# Nanobody design against a KaiB domain-containing protein

The target is a bacterial KaiB domain-containing protein, named for the KaiB component of the cyanobacterial circadian clock. The binding site spans a helix face, the edge of a neighbouring strand and nearby loops.

Target sequence: MNEPSSTTGFEAALRDRAQQAYVLRLYVVGLTPASQRAIMRLREICEQHLAGRYQLEVIDIHLQPELAAEADIIATPTLLRLLPEPVVRIVGDLADNHRVLVGLDLRPDE

Starting nanobody (VHH), 125 residues: QVQLVESGGGVVQPGRSLRLSCAASGSIFSILGMGWYRQAPGKQRELVASINVDDGSTNYADSVKGRFTISRDNSKNTMYLQMNSLKPEDTAVYYCYAFALIKGPGGGLLAGDYWGQGTQVTVSS

A model of the two together, with the target as the first chain:
């Protein structure tokens, strides 16, 4: 299905996009049931769209308030996409899959 | 370093029971979910049963409903799979799985998926 004159460049571009790593950080207040559900939901999204291409870190503000201050986190939950640039902040309820996908620059699953 | 170790597999006759155990160890901050998967020769690995640590809710493959029961120790470090009324179709390598948080170098909690080495269950006459 490939045209020959630019096949190598096209294949390289696809590989680069597929190998692009996502670095995600989720800020929560305690590992409450709500926080655990948010983490599990985010994992589901990442496994569906970014399998093998993401890292997810969770910051519990109760345990490490200084890390929230350094990132100017003023509300929780807050999800940061640190990579790829530019940095994106998704503040508030993460139950809306569409808003999360758009914020992560991912195509909604049909 | 997180380690999951399965035990309890073996060879049994159809209709009998086995109880699998999975012990989780290492520098684990929190386990959020655990489960059992299995893989028969020539087949893809499939979910058998899972349990959400938060509310204890469980999920089972249709092929094992009513026969298998997943449970966890209150210590949060050991999970079990009670397998009753075993059938030849249950023959597989059974893998323990966990979704967990560990302390990362920057002080945050890294989310990861962890797998055991597997334990063989063989159901034959």
């Amino acid at each position: 299905m490939n045209e020959p004159s630019s096949t190598t460049g096209f294949e390289a571009a696809l590989r680069d996009r597929a190998q692009q790593a996502y670095v995600l950080r989720l800020y929560v207040v305690g590992l409450t049931p709500a926080s655990q559900r948010a983490i599990m939901r985010l994992r589901e999204i990442c496994e569906q769209h970014l399998a093998g291409r993401y890292q997810l870190e969770v910051i519990d503000i109760h345990l490490q308030p200084e890390l929230a201050a350094e990132a100017d986190i003023i509300a929780t939950p807050t999800l940061l996409r640190l990579l790829p640039e530019p940095v994106v902040r998704i503040v508030g309820d993460l139950a809306d899959n569409h808003r999360v996908l758009v914020g992560l620059d991912l195509r909604p699953d049909e | 370093q997180v380690q999951l170790v399965e035990s309890g597999g073996g060879v049994v006759q159809p209709g009998r029971s086995l109880r699998l155990s999975c012990a989780a160890s290492g520098s684990i901050f929190s386990i959020l979910g655990m489960g059992w998967y299995r893989q028969a020769p020539g087949k893809q690995r499939e979910l058998v049963a899972s349990i959400n640590v938060d509310d204890g809710s469980t999920n089972y493959a249709d092929s094992v409903k009513g026969r298998f029961t997943i449970s966890r120790d209150n210590s949060k470090n050991t999970m079990y799979l009670q397998m009753n009324s075993l059938k030849p179709e249950d023959t597989a390598v059974y893998y323990c799985y966990a979704f967990a948080l560990i302390k990362g170098p920057g002080g945050g909690l890294l989310a990861g998926d962890y797998w055991g080495q597997g334990t063989q269950v063989t159901v034959s006459s």

Numbering is sequential along each chain and follows no antibody scheme. All structures and effects on binding here are computed, and none is measured.

In the starting design, binder L32 (CDR1) and F99 (CDR3) cover I39 and M40 on the target helix, while CDR3 residues L109 and A111 pair their backbones with target V58 and L56 on the strand. Binder D54 (CDR2) and D113 (CDR3) form salt bridges with target R37 and R43, respectively. Every edit is to the binder, and each trial is built on and compared with the running best, initially the starting design.

## The CDR3 strand and its surroundings

Trial 1 is N52->Y + L109->M. N52 in CDR2 only grazes target M40, and L109 packs against target V58 as well as bonding to its backbone. With these edits, the predicted affinity of the binder for the target falls, and neither is kept. Y52 packs on target M40 and hydrogen-bonds to target E44, while M109 retains the strand contacts and reaches target L31. Added contacts do not explain a loss, and either edit could be responsible.

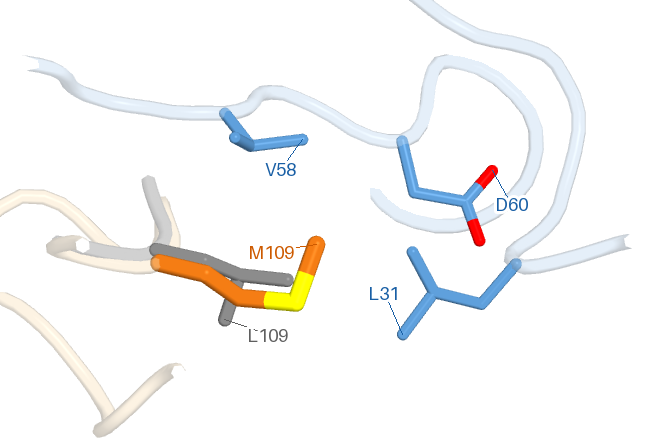
L109->M near target L31, V58 and D60, with the old side chain gray, the new one orange and target residues blue. Here and below, any dashes link polar atoms that lie close in one sampled model; the text counts only contacts that most of the models share.

Trial 2 is A111->L + D113->N. A111 rests on target L56, and D113 pairs with target R43 while lying close to the like charge of target E47. Our model suggests that these edits hinder recognition of the target, so both are dropped. L111 adds packing on target R43, and N113 hydrogen-bonds to target R43 and E47. However, binder Y97 loses its hydrogen bond to target R43, and binder F99 comes off target I39. Crowding by leucine or the loss of charge may outweigh the relief from repulsion.

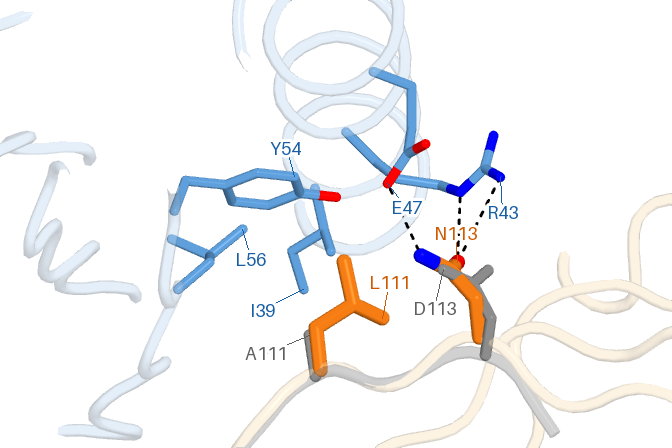
A111->L + D113->N, with target I39, R43, E47, Y54 and L56.

Trial 3 is S30->R + D113->E. S30 in CDR1 hardly meets target L31, and D113 sits between the opposite charges of target R43 and E47. The expected effect on affinity is detrimental, and the starting design stays. R30 packs on target L31. E113 keeps the salt bridge but now presses against target E47. The longer acid may worsen that repulsion, though the arginine could also contribute.

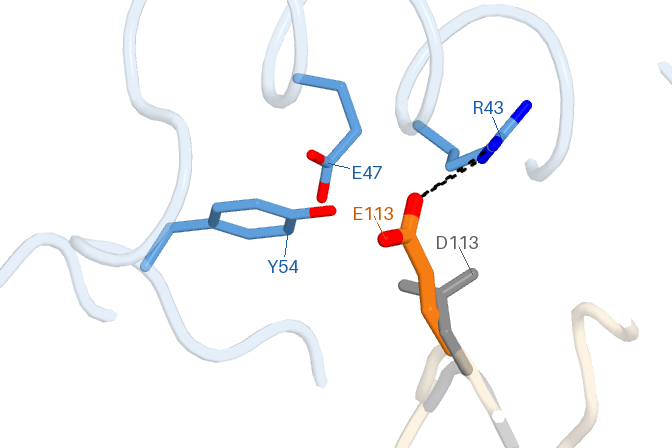
D113->E, with target R43, E47 and Y54.

## The strand edge and CDR2

Trial 4 is G108->I. This CDR3 glycine hydrogen-bonds through its backbone to target E57 and Q64. Predicted binding goes up, and the design becomes the running best. I108 trades those bonds for packing on target E57 and I59. A branched hydrophobic side chain probably covers strand surface that glycine leaves bare.

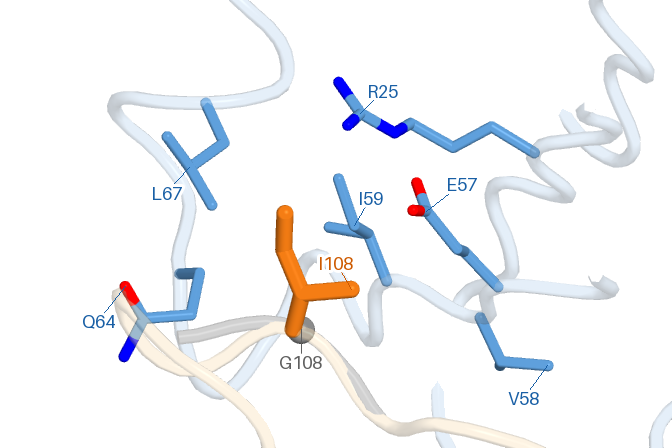
G108->I, with target R25, E57, V58, I59, Q64 and L67.

Trial 5 is D54->Y + L109->I. In the running best, D54 touches target P33 and pairs with target R37, and L109 lies on target V58. With these edits, modelled affinity falls sharply, and both are discarded. Y54 packs on target Q36 and R37 without a salt bridge, while I109 makes the same kinds of contact as leucine. The lost charge or a poorer fit of isoleucine, which branches nearer the backbone, could be the cause.

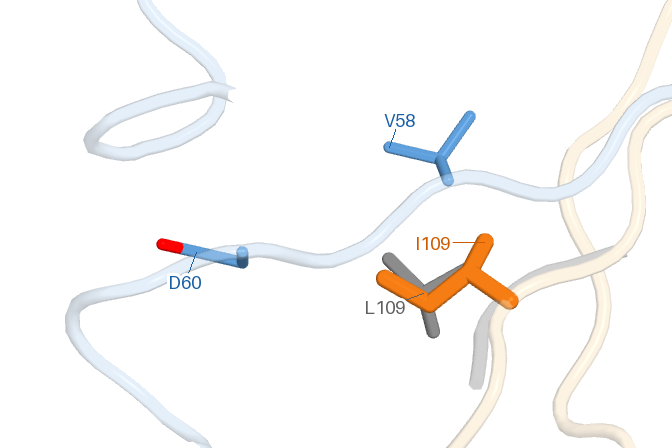
L109->I, with target V58 and D60.

Trial 6 is D54->H + L110->K. D54 provides the salt bridge to target R37, while L110 in CDR3 only skims target Q55, L56 and E57. Our model suggests that the pair has little effect on recognition of the target, and the running best stands. H54 packs on target Q36 and R37, and K110 just brushes target L56. Unless the edits offset each other, the salt bridge seems dispensable, which casts suspicion on L109->I in trial 5.

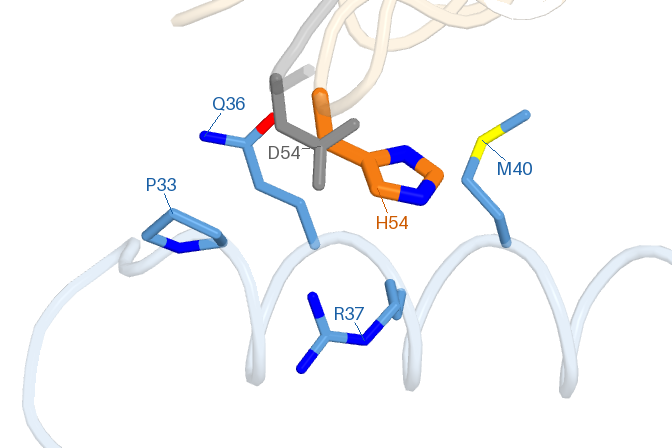
D54->H, with target P33, Q36, R37 and M40.

Trial 7 is D54->E + L109->S. D54 contacts target P33 and R37, and L109 covers target V58. The predicted effect on affinity is strongly detrimental, so the pair is not carried forward. E54 packs on target P33 and Q36 with no salt bridge. S109 keeps the backbone bond and still touches target V58, but serine offers little hydrophobic surface. That is a plausible cause, although it is not tested alone.

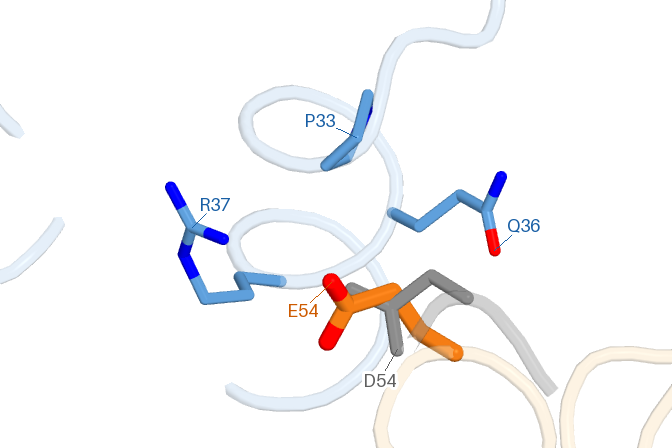
D54->E, with target P33, Q36 and R37.

Trial 8 is I108->T, replacing the isoleucine that lies across target E57 and I59. Computed binding goes down, and isoleucine stays. T108 still touches target I59 but no longer packs on target E57. Threonine is also branched, so its smaller, more polar surface is the likely drawback.

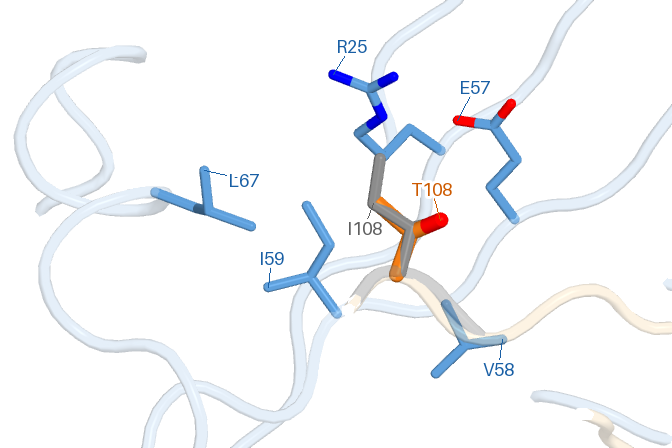
I108->T, with target R25, E57, V58, I59 and L67.

Trial 9 is I108->V, at the same contact with target E57 and I59. With valine, predicted affinity stays about where it was, and the running best keeps I108. V108 packs on both target residues. Valine has nearly the shape of threonine with a methyl in place of the hydroxyl, so hydrophobicity appears to matter more here than length.

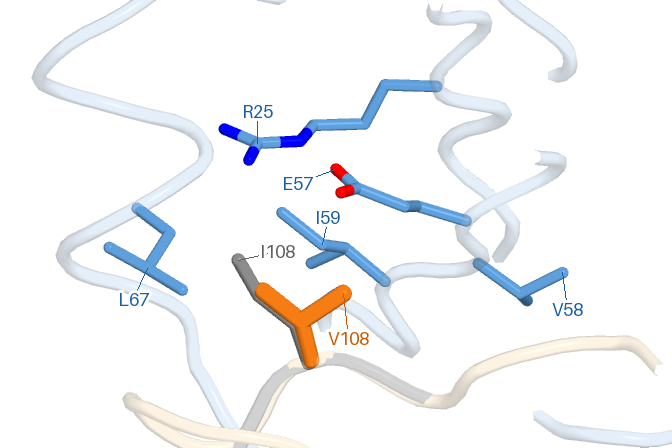
I108->V, with target R25, E57, V58, I59 and L67.

## CDR1 and the edges of the interface

Trial 10 is G106->H + A111->L. G106 in CDR3 is only faintly in contact with target Q64 and L67, and A111 sits on target L56. Our model suggests that these edits hinder recognition, and neither is kept. H106 remains marginal, while L111 spreads onto target I39 and R43. Binder F99 loses target I39, as in trial 2, and binder L32 loses target M40. The repeat suggests that leucine at 111 displaces its neighbours, though it is never tried alone.

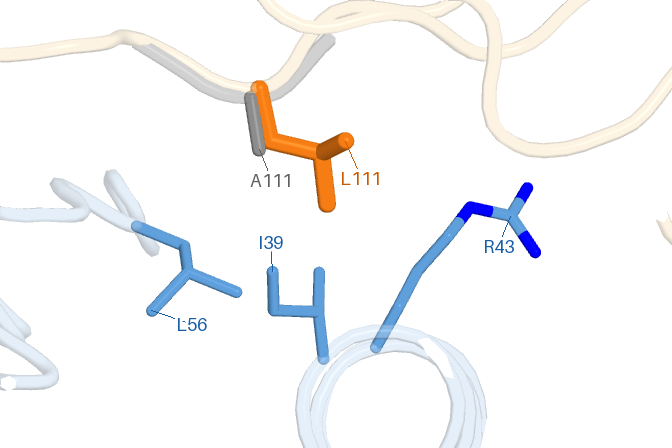
A111->L, with target I39, R43 and L56.

Trial 11 is F29->W. In the running best, this CDR1 phenylalanine packs on target loop residues L31 and L63. Essentially no effect on affinity is expected, and F29 stays. W29 holds on to target L63 but leaves target L31. The larger ring may make up for the contact it gives up.

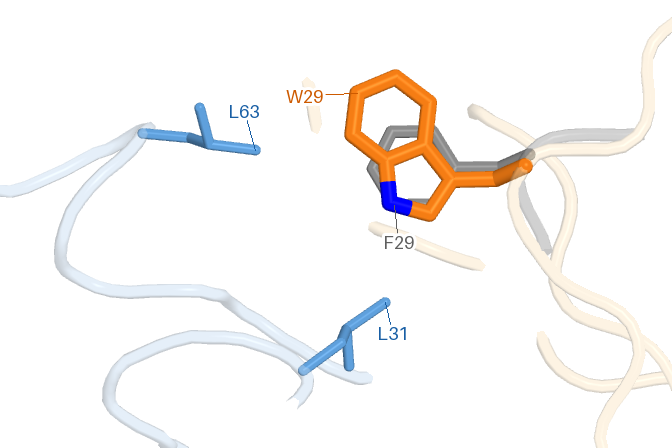
F29->W, with target L31 and L63.

Trial 12 is F29->L + G107->Q. F29 spans target L31 and L63, while G107 in CDR3 now scarcely reaches target Q64. Predicted binding goes down, and both edits are dropped. L29 keeps only target L31, and Q107 packs on target Q64. Leucine may cover less of this patch than an aromatic ring, or the CDR3 loop may need the flexibility of glycine.

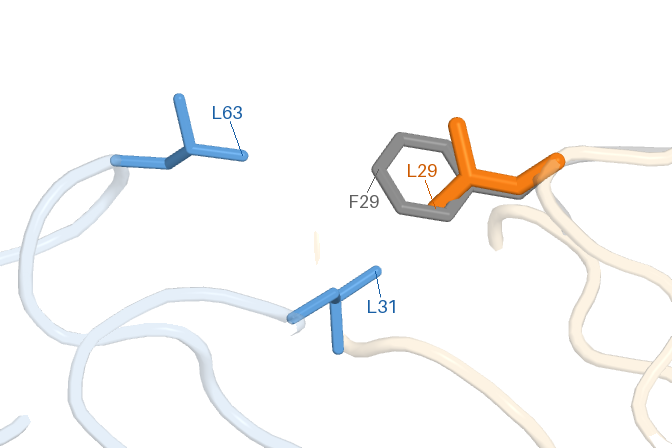
F29->L, with target L31 and L63.

Trial 13 is L32->I + D113->Y. L32 packs on target Q36, I39 and M40, and D113 pairs with target R43. With these edits, computed affinity falls steeply, so the running best is unchanged. I32 loses target I39. Y113 packs on target R43 and E47 and hydrogen-bonds to the arginine, while binder Y97 loses its own bond to it. Both edits disturb contacts with the helix, and their shares of the loss cannot be separated.

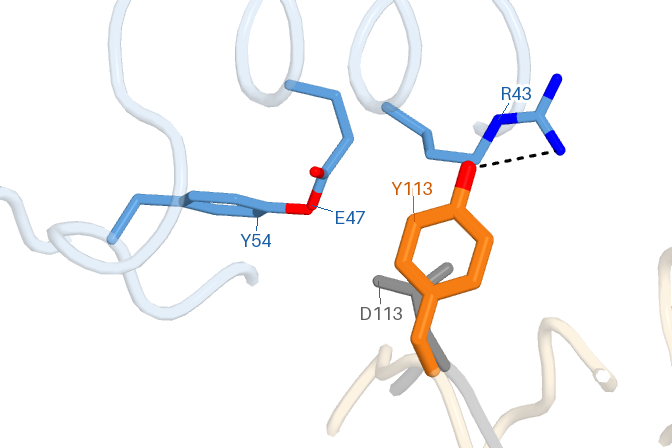
D113->Y, with target R43, E47 and Y54.

Trial 14 is S30->L + D54->E. S30 makes only slight contact with target L31, and D54 meets target P33 and R37. Our model suggests that the pair enhances recognition, and both edits enter the running best. L30 packs on target L31 and Q36. E54 adds packing on target Q36 and this time retains the salt bridge. Better coverage around target Q36 may explain the gain, with credit uncertain between the edits. Since E54 is tolerated here, L109->S is the likelier problem in trial 7.

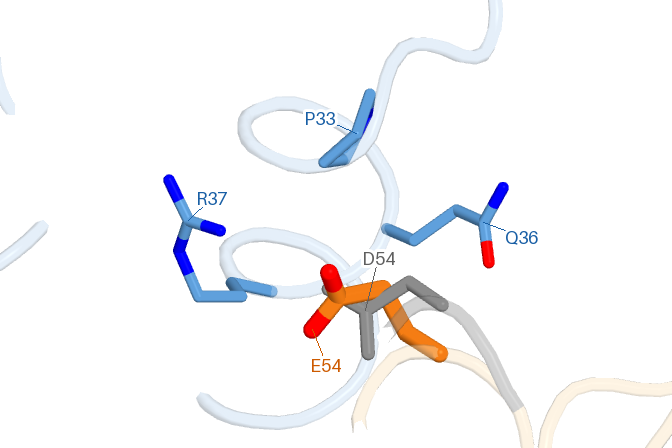
D54->E, with target P33, Q36 and R37.

Trial 15 is L30->I, replacing the leucine on target L31 and Q36. The predicted effect on affinity is negligible, and L30 stays. I30 keeps target L31 and loses target Q36, while binder L101 picks up target V58. Either hydrophobic shape seems adequate beside target L31.

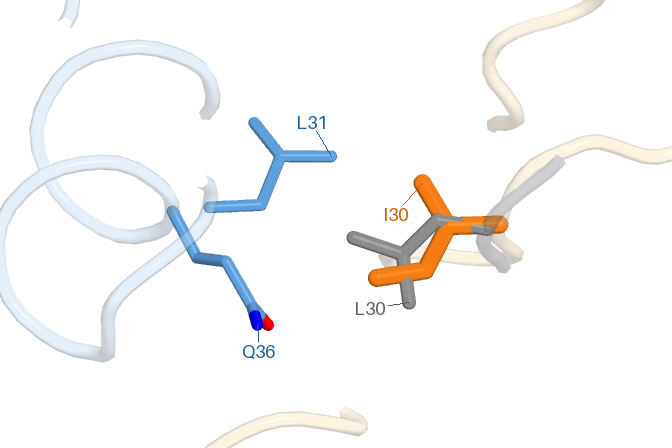
L30->I, with target L31 and Q36.

Trial 16 is G33->L + G106->R. G33 in CDR1 has no consistent target contact, and G106 barely reaches target Q64 and L67. Modelled binding goes up, and both edits are carried forward. L33 packs on target M40. R106 lies against target L67 and forms a salt bridge with target E70, and binder I108 also reaches target L67. The new contacts, with neither edit isolated, apparently outweigh some losses: binder F29 leaves target L63, binder L101 leaves target L31, and binder D113 loses its salt bridge.

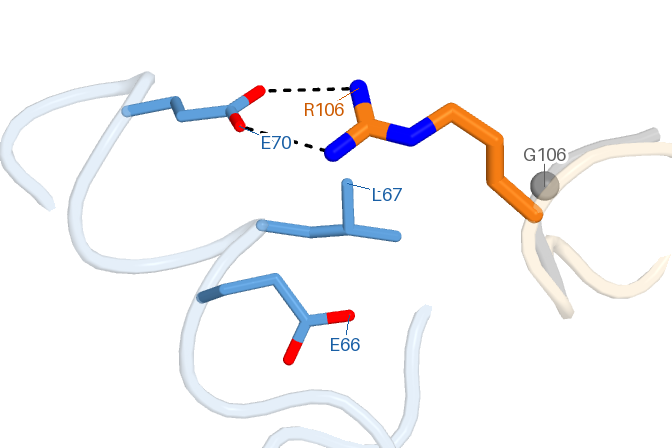
G106->R, with target E66, L67 and E70.

## The whole interface

The best design carries S30->L + G33->L + D54->E + G106->R + G108->I. It is predicted to bind far better than the starting design, and its interface is modelled with confidence.

Final sequence: QVQLVESGGGVVQPGRSLRLSCAASGSIFLILLMGWYRQAPGKQRELVASINVEDGSTNYADSVKGRFTISRDNSKNTMYLQMNSLKPEDTAVYYCYAFALIKGPRGILLAGDYWGQGTQVTVSS

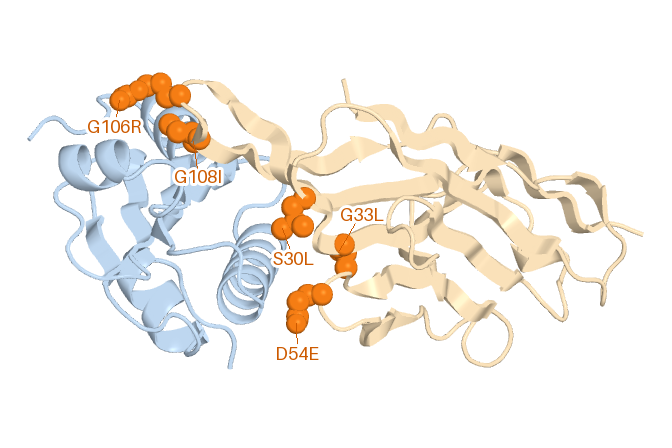
The final complex, with the target pale blue, the binder pale orange and side chains that differ from the start as orange spheres.

The predictions favor a binder that pairs its CDR3 backbone with target L56 and V58 and covers the surrounding hydrophobic surface. The clearest evidence is at binder 108, where isoleucine or valine over target E57 and I59 is preferred to glycine or threonine. Binder L32, L33 and F99 together cover target I39 and M40, and binder Y97 hydrogen-bonds to target R43. Near target L31, an aromatic at binder 29 and leucine or isoleucine at 30 are suitable. Arginine at binder 106 complements target L67 and E70, though its gain is shared with L33.

Charge pairing on the helix carrying target R37 and R43 looks less essential, since neither binder E54 nor D113 forms a salt bridge in the final model. Even so, every design that replaces D113 is predicted to bind worse. With the caveat that these edits all come in pairs, the predictions favor keeping binder L32, L109 and D113, and avoiding a side chain as bulky as leucine in place of binder A111.